Student: The target is an HTH asnC-type domain-containing protein from Pseudomonadota: MDRLDLRILDQLQRDASLTNQALAERVGLSPSACLKRVRRLKKHGVIQREVALLAPETLGTSLHMVVEVTMVRDDKPLYRDFIRRVEAAPEVTQCYQVTGEVDFVLIVNVPDMQGYDRFCDSVLYAGGGVHKFRTLISRKRNKFETRLPLGLESDVPSSPQAPTGRYRP

The starting design is a 66-residue minibinder: SEEKRKEVKELLKEAAEQFKEAAQNIKDMMEENKGDGEKQKQLEKLFEQLVKFYIKQFKHILARLN

The two are predicted to dock like this:
Amino acid sequence: MDRLDLRILDQLQRDASLTNQALAERVGLSPSACLKRVRRLKKHGVIQREVALLAPETLGTSLHMVVEVTMVRDDKPLYRDFIRRVEAAPEVTQCYQVTGEVDFVLIVNVPDMQGYDRFCDSVLYAGGGVHKFRTLISRKRNKFETRLPLGLESDVPSSPQAPTGRYRP
Amino acid sequence: SEEKRKEVKELLKEAAEQFKEAAQNIKDMMEENKGDGEKQKQLEKLFEQLVKFYIKQFKHILARLN
Repeated sequence: MDRLDLRILDQLQRDASLTNQALAERVGLSPSACLKRVRRLKKHGVIQREVALLAPETLGTSLHMVVEVTMVRDDKPLYRDFIRRVEAAPEVTQCYQVTGEVDFVLIVNVPDMQGYDRFCDSVLYAGGGVHKFRTLISRKRNKFETRLPLGLESDVPSSPQAPTGRYRP
Repeated sequence: SEEKRKEVKELLKEAAEQFKEAAQNIKDMMEENKGDGEKQKQLEKLFEQLVKFYIKQFKHILARLN
């Protein structure tokens, strides 16, 4: 992974609808060299997929929940069964197995509390593995961002005193 | 058993605190959206649904005693 690959990734994570020609111009590559790099990044799984981000409020998914889940015990089959139910649930957009007092944190999107209640029945109450859960209704989504900081010079102040100790193989 | 009753009591207490917090948050949202009649209706419906949801959650917790 070189610096040109990182510049390509930074442009694509901001706007994946760019033509290869526009992308190449932005990063200072020929169109053929840029295309070759993008194909390699996709082939190696660095670029997993390209999707549109939707405005949920325009589509009737007006409730966003943060759900904290505690399992009855640390039991691998229970965790695997729970994760399978979560993976099958279209209401869940994110699921994290976390450190601390709870076992999982979910982001759940539903049109109303009736939809949330059906989700709870099918994913949380089903299977007998969940000890308890806490529902936090999102009041306002102040930031939603998928971009990763890539360590490019545009992300770091260009002061001469800035640390530059990162080794480049 | 006494251990089961203690567990249920703690779970009910936690659920009641969660309901109070959620209800207060909806009240705060109503205040933040004063003058928006459509949003007020949505929040009132949400509050009614929240009550039904937590009643069901209390029933689930109490069912552990059986």

How does it sit?

Tutor: Every structure and binding outcome here is computed, not measured. The binder's first helix follows a target strand and the loop after it, pairing Glu14, Glu21 and Glu32 with the target's Lys132, Arg134 and Arg139. On the second helix, Leu46 and Phe53 meet a hydrophobic patch around target Met113, while Lys56 pairs with target Asp117 and Asp121. This design is our baseline until a candidate beats it.

Student: What does His60Val/Arg64Trp do, near the end of the second helix?

Tutor: It comes out far behind in the prediction. Valine still touches target Tyr125, but tryptophan only rests against target His131, where arginine makes hydrogen bonds. Binder Asn25 also loses its hydrogen bond to target Arg139. Packing seems a poor substitute for these polar contacts, though neither change is isolated.

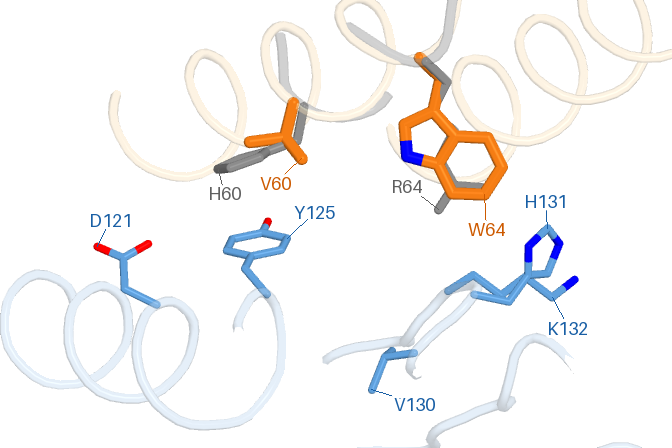
His60Val/Arg64Trp near target Tyr125 and His131, with old side chains gray, new ones orange and target residues blue. Dashes in these pictures mark polar contacts in a single prediction; the description keeps to bonds found in a majority of the models.

Student: And Gln18Tyr/Glu32Gln/Leu46Arg?

Tutor: This candidate is predicted to impair binding greatly. Tyr18 keeps contact with target Arg134, but neutral Gln32 gives up the salt bridge to target Arg139, and Arg46 loses target Met113. Removing a charge pair and putting charge beside a hydrophobic patch could both contribute.

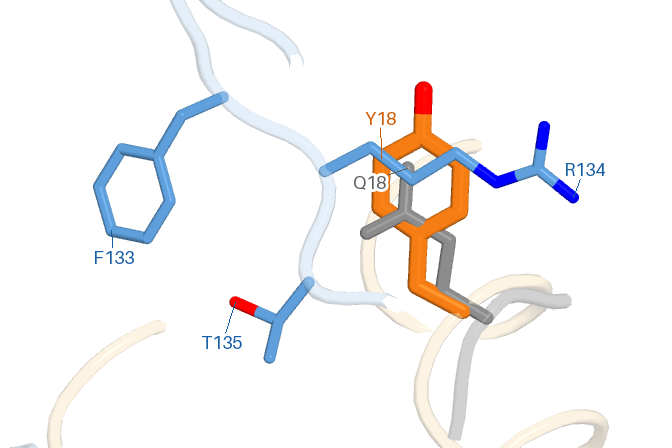
Gln18Tyr beside target Phe133, Arg134 and Thr135.

Student: What about Glu7Asp, early in the first helix?

Tutor: Predicted binding is about unchanged, so the baseline stays. The shorter acid no longer holds contact with target His131, which suggests that Glu7 contributes little there.

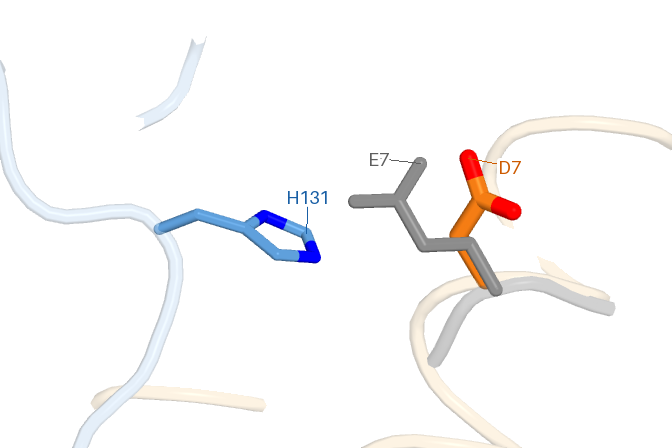
Glu7Asp near target His131.

Student: How does Gln18Asn/Asn25Thr fare?

Tutor: It comes out ahead in the prediction and becomes the baseline. Asn18 still lies against target Arg134 and adds a hydrogen bond to the backbone of Thr135. Thr25 touches target Arg139 without the former hydrogen bond, and binder Leu50 gains contact with target Met113. The new bond to the strand is a plausible reason, but the changes come together.

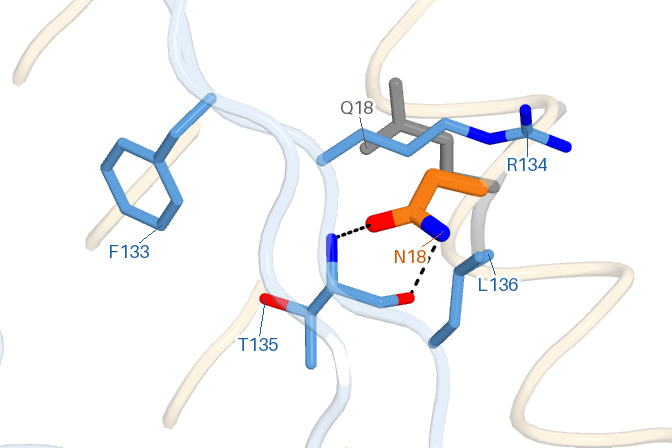
Gln18Asn beside target Arg134 and Thr135.

Student: What if Asn18Asp follows?

Tutor: That is predicted to impair binding. Aspartate gains a salt bridge to target Arg134 but loses the backbone bond to Thr135. The backbone bond appears to be worth more here than another charge pair.

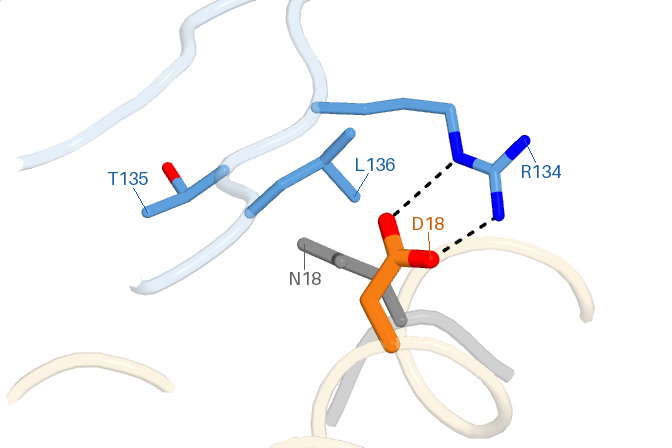
Asn18Asp with target Arg134, Thr135 and Leu136.

Student: And Thr25Ile/Asp28Ala/Arg64Ala?

Tutor: The prediction puts it behind. Ile25 still touches target Arg139, but the alanines remove Asp28's salt bridge to that arginine and Arg64's hydrogen bonds to target His131. A methyl group can replace neither interaction, and either loss might matter.

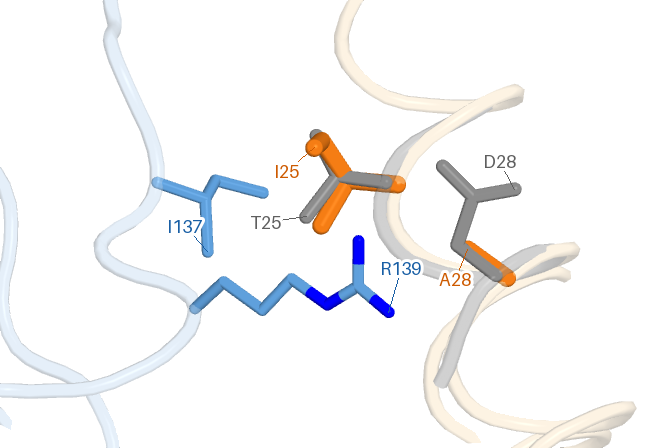
Thr25Ile/Asp28Ala near target Ile137 and Arg139.

Student: What happens with Phe53Leu, midway along the second helix?

Tutor: It comes out about level in the prediction and is not kept. Leucine retains target Tyr116 and Asp117 but loses Met113, Cys120 and Phe133. The contacts do not explain why losing so much packing costs so little.

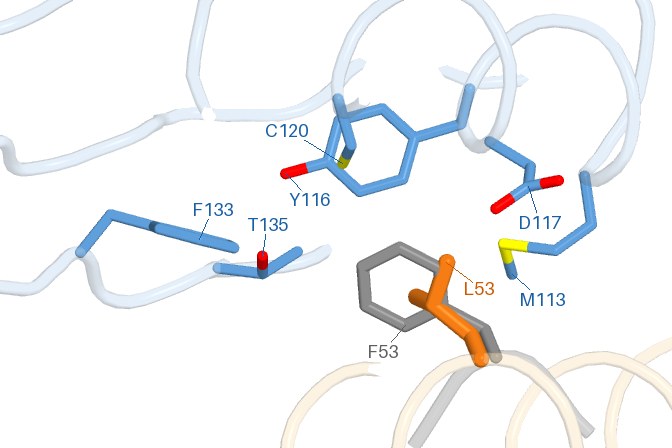
Phe53Leu among target Met113, Tyr116, Asp117 and Phe133.

Student: How about Glu32Asp, late in the first helix?

Tutor: It is predicted to improve binding and is carried forward. The salt bridge to target Arg139 remains, and binder Thr25 now also meets target Ile137. Perhaps the shorter acid lets the helix settle more snugly against the strand.

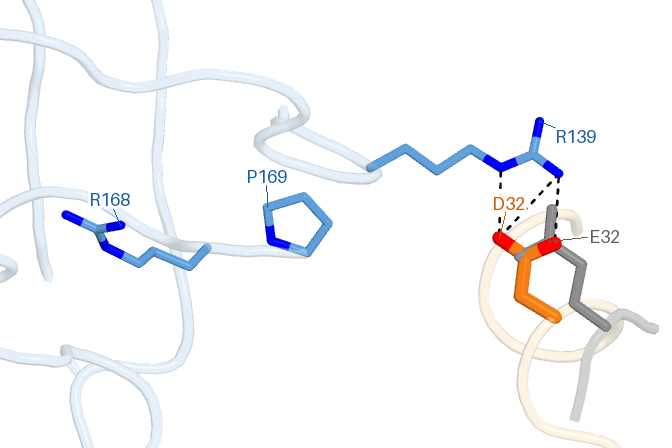
Glu32Asp near target Arg139, Arg168 and Pro169.

Student: What does Glu21Gly/Gln49Ala/Tyr54Arg do?

Tutor: It falls far behind in the prediction. Gly21 loses the salt bridge to target Arg134, Ala49 loses a hydrogen bond to the backbone of target Met113, and Arg54 lacks tyrosine's glancing contact with target Thr135. Glycine also tends to destabilize helices, which may add to the cost.

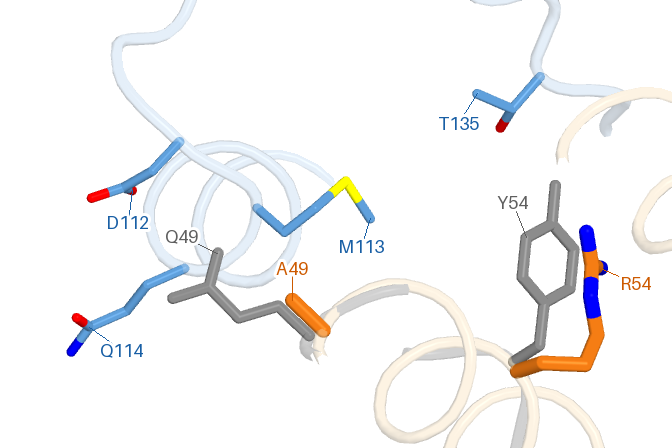
Gln49Ala/Tyr54Arg near target Met113 and Thr135.

Student: And Asn18Ser?

Tutor: Serine is predicted to impair binding. It only grazes target Arg134 and Thr135, and the backbone hydrogen bond disappears. It is probably too short to reach the strand properly.

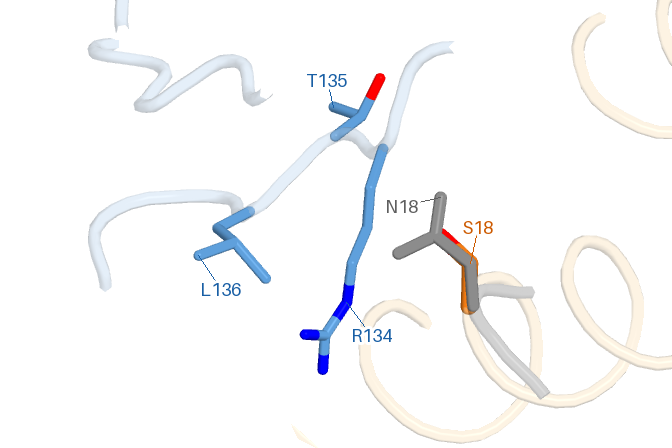
Asn18Ser beside target Arg134 and Thr135.

Student: What about Phe53Thr?

Tutor: The prediction is roughly a tie, so phenylalanine stays. Threonine loses target Cys120 and Phe133 but hydrogen-bonds to Asp117, while binder Lys56 loses its salt bridge to that same aspartate. The gain may offset the losses.

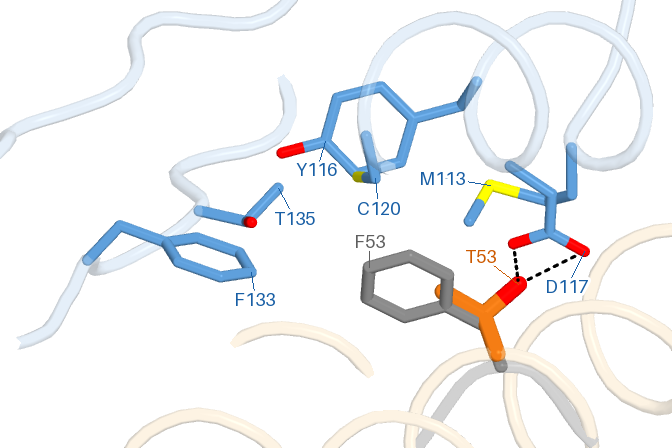
Phe53Thr among target Met113, Tyr116 and Asp117.

Student: How does Tyr54Arg fare alone?

Tutor: It comes out behind in the prediction, though by less than the triple change containing it. The faint contact with target Thr135 goes, and binder Leu50 loses target Met113. Tyrosine may therefore support neighboring packing in a way that flexible, charged arginine does not.

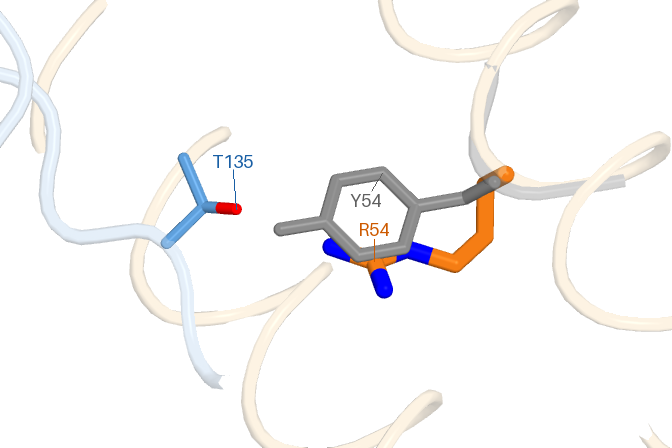
Tyr54Arg near target Thr135.

Student: And Gln57Lys/His60Arg, on the second helix?

Tutor: Predicted binding hardly moves, and neither change is kept. Both positions retain their packing, while Lys57 adds a hydrogen bond to the backbone of target Phe133 and Arg60 a salt bridge to target Asp121. These bonds may only repay the cost of taking charged groups out of water.

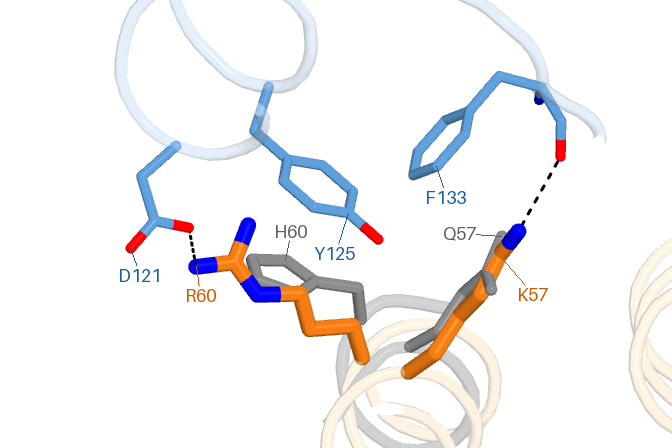
Gln57Lys/His60Arg with target Asp121, Tyr125 and Phe133.

Student: What does Phe53Lys do?

Tutor: It is predicted to impair binding severely. Lysine keeps target Met113 and Tyr116 but loses Asp117, Cys120 and Phe133. Since leucine and threonine also shed contacts without a clear penalty, the likelier problem is a positive charge in a largely hydrophobic patch.

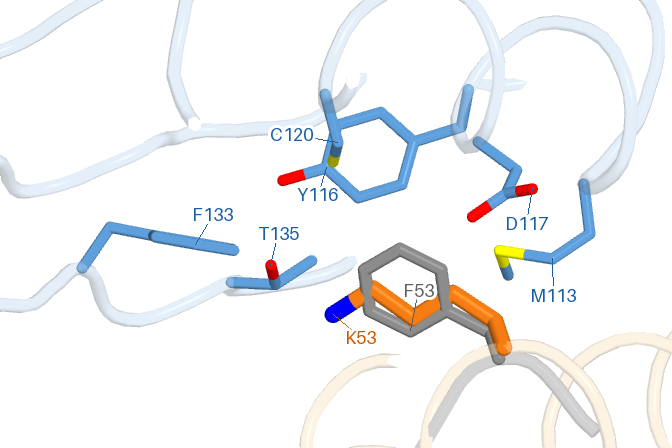
Phe53Lys among target Met113, Tyr116, Cys120 and Phe133.

Student: How about Ala22Asn/Leu46Asp/Phe53Val?

Tutor: This candidate comes out ahead in the prediction and becomes the baseline. Asn22 keeps alanine's contact with target Ile137 and adds hydrogen bonds to the backbone of Thr135 and Ile137. Asp46 trades target Leu63 for Asp112 and bonds to the backbone of Met113, near the start of a helix, where an acid often fits well. The smaller Val53 touches only target Met113 and Asp117. The backbone bonds may drive the gain, but no single change can be credited.

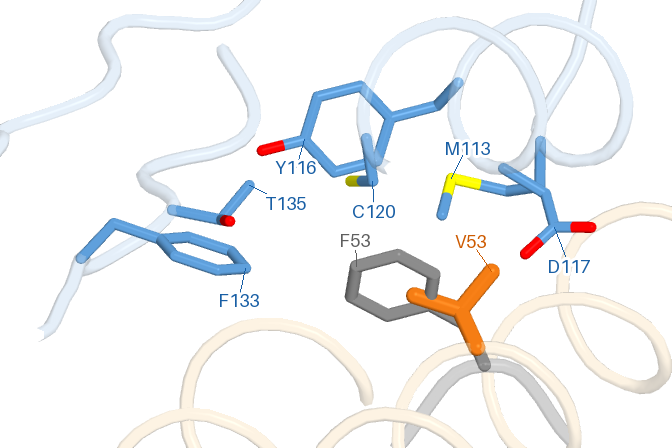
Phe53Val among target Met113, Tyr116 and Asp117.

Student: And Asn66Gln, at the binder's tail?

Tutor: It makes no real difference to the prediction, so the baseline stands. Neither amide has a lasting contact with the target. Binder Glu7 picks up target His131, again with little apparent effect.

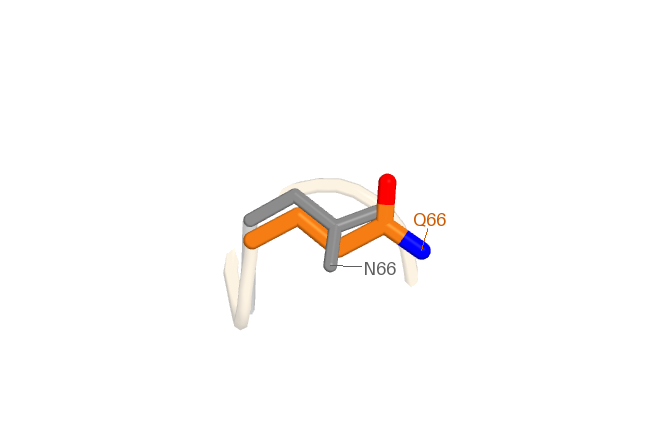
Asn66Gln, with no target residue close enough to be drawn.

Student: What happens with Asn18Glu?

Tutor: It finishes about even in the prediction and is not adopted. Glutamate lies against target Arg134 and Thr135 and preserves the backbone hydrogen bond. Aspartate has the same charge, lacks that bond and falls behind, so the bond seems to matter more than the charge.

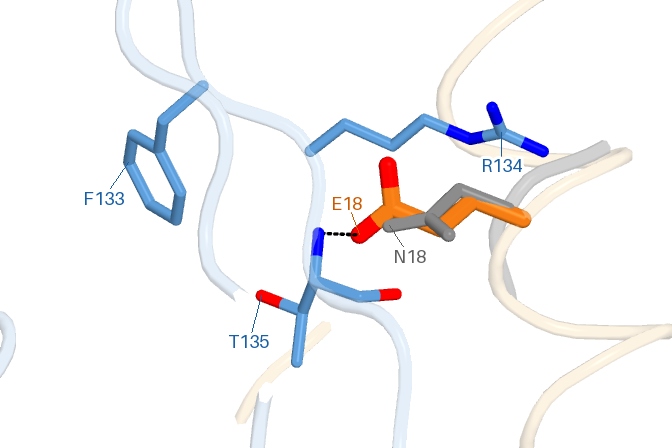
Asn18Glu beside target Phe133, Arg134 and Thr135.

Student: Which design is best overall?

Tutor: The one carrying Gln18Asn/Ala22Asn/Asn25Thr/Glu32Asp/Leu46Asp/Phe53Val, which comes out far ahead of the start in the prediction and has a confidently modelled interface: SEEKRKEVKELLKEAAENFKENAQTIKDMMEDNKGDGEKQKQLEKDFEQLVKVYIKQFKHILARLN

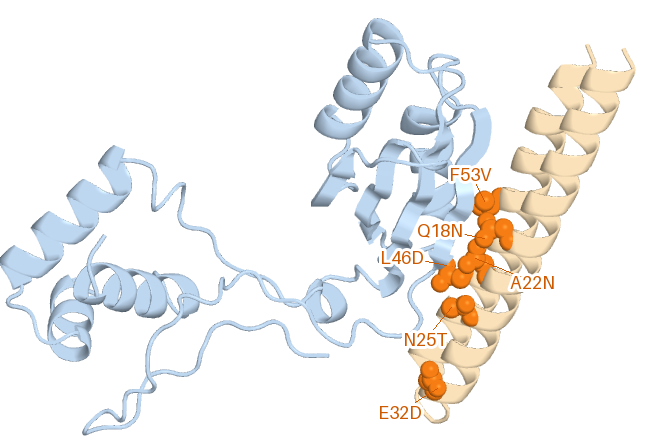
The final complex, with the target pale blue, the binder pale orange and side chains that differ from the start as orange spheres.

Student: So what does this target want from a binder?

Tutor: The predictions favor a first helix whose polar side chains reach the backbone of the target's strand, as Asn18 and Asn22 do around Thr135 and Ile137. Acids line the same helix: Glu14 meets target Lys132, Glu21 meets target Arg134, and Asp28 and Asp32 meet target Arg139. Aspartate is preferred to glutamate at 32.

On the second helix, the favored design surrounds target Met113 with Asp46, Gln49, Leu50 and Val53. Lys56 pairs with target Asp117 and Asp121, and Arg64 hydrogen-bonds to target His131. Position 53 accepts uncharged side chains of quite different sizes.

The predictions argue against lysine at binder position 53, arginine at 54, and serine or aspartate at 18. Candidates that strip away the acids facing the target's arginines, or replace binder Arg64, also fall behind, though that evidence comes only from combined changes.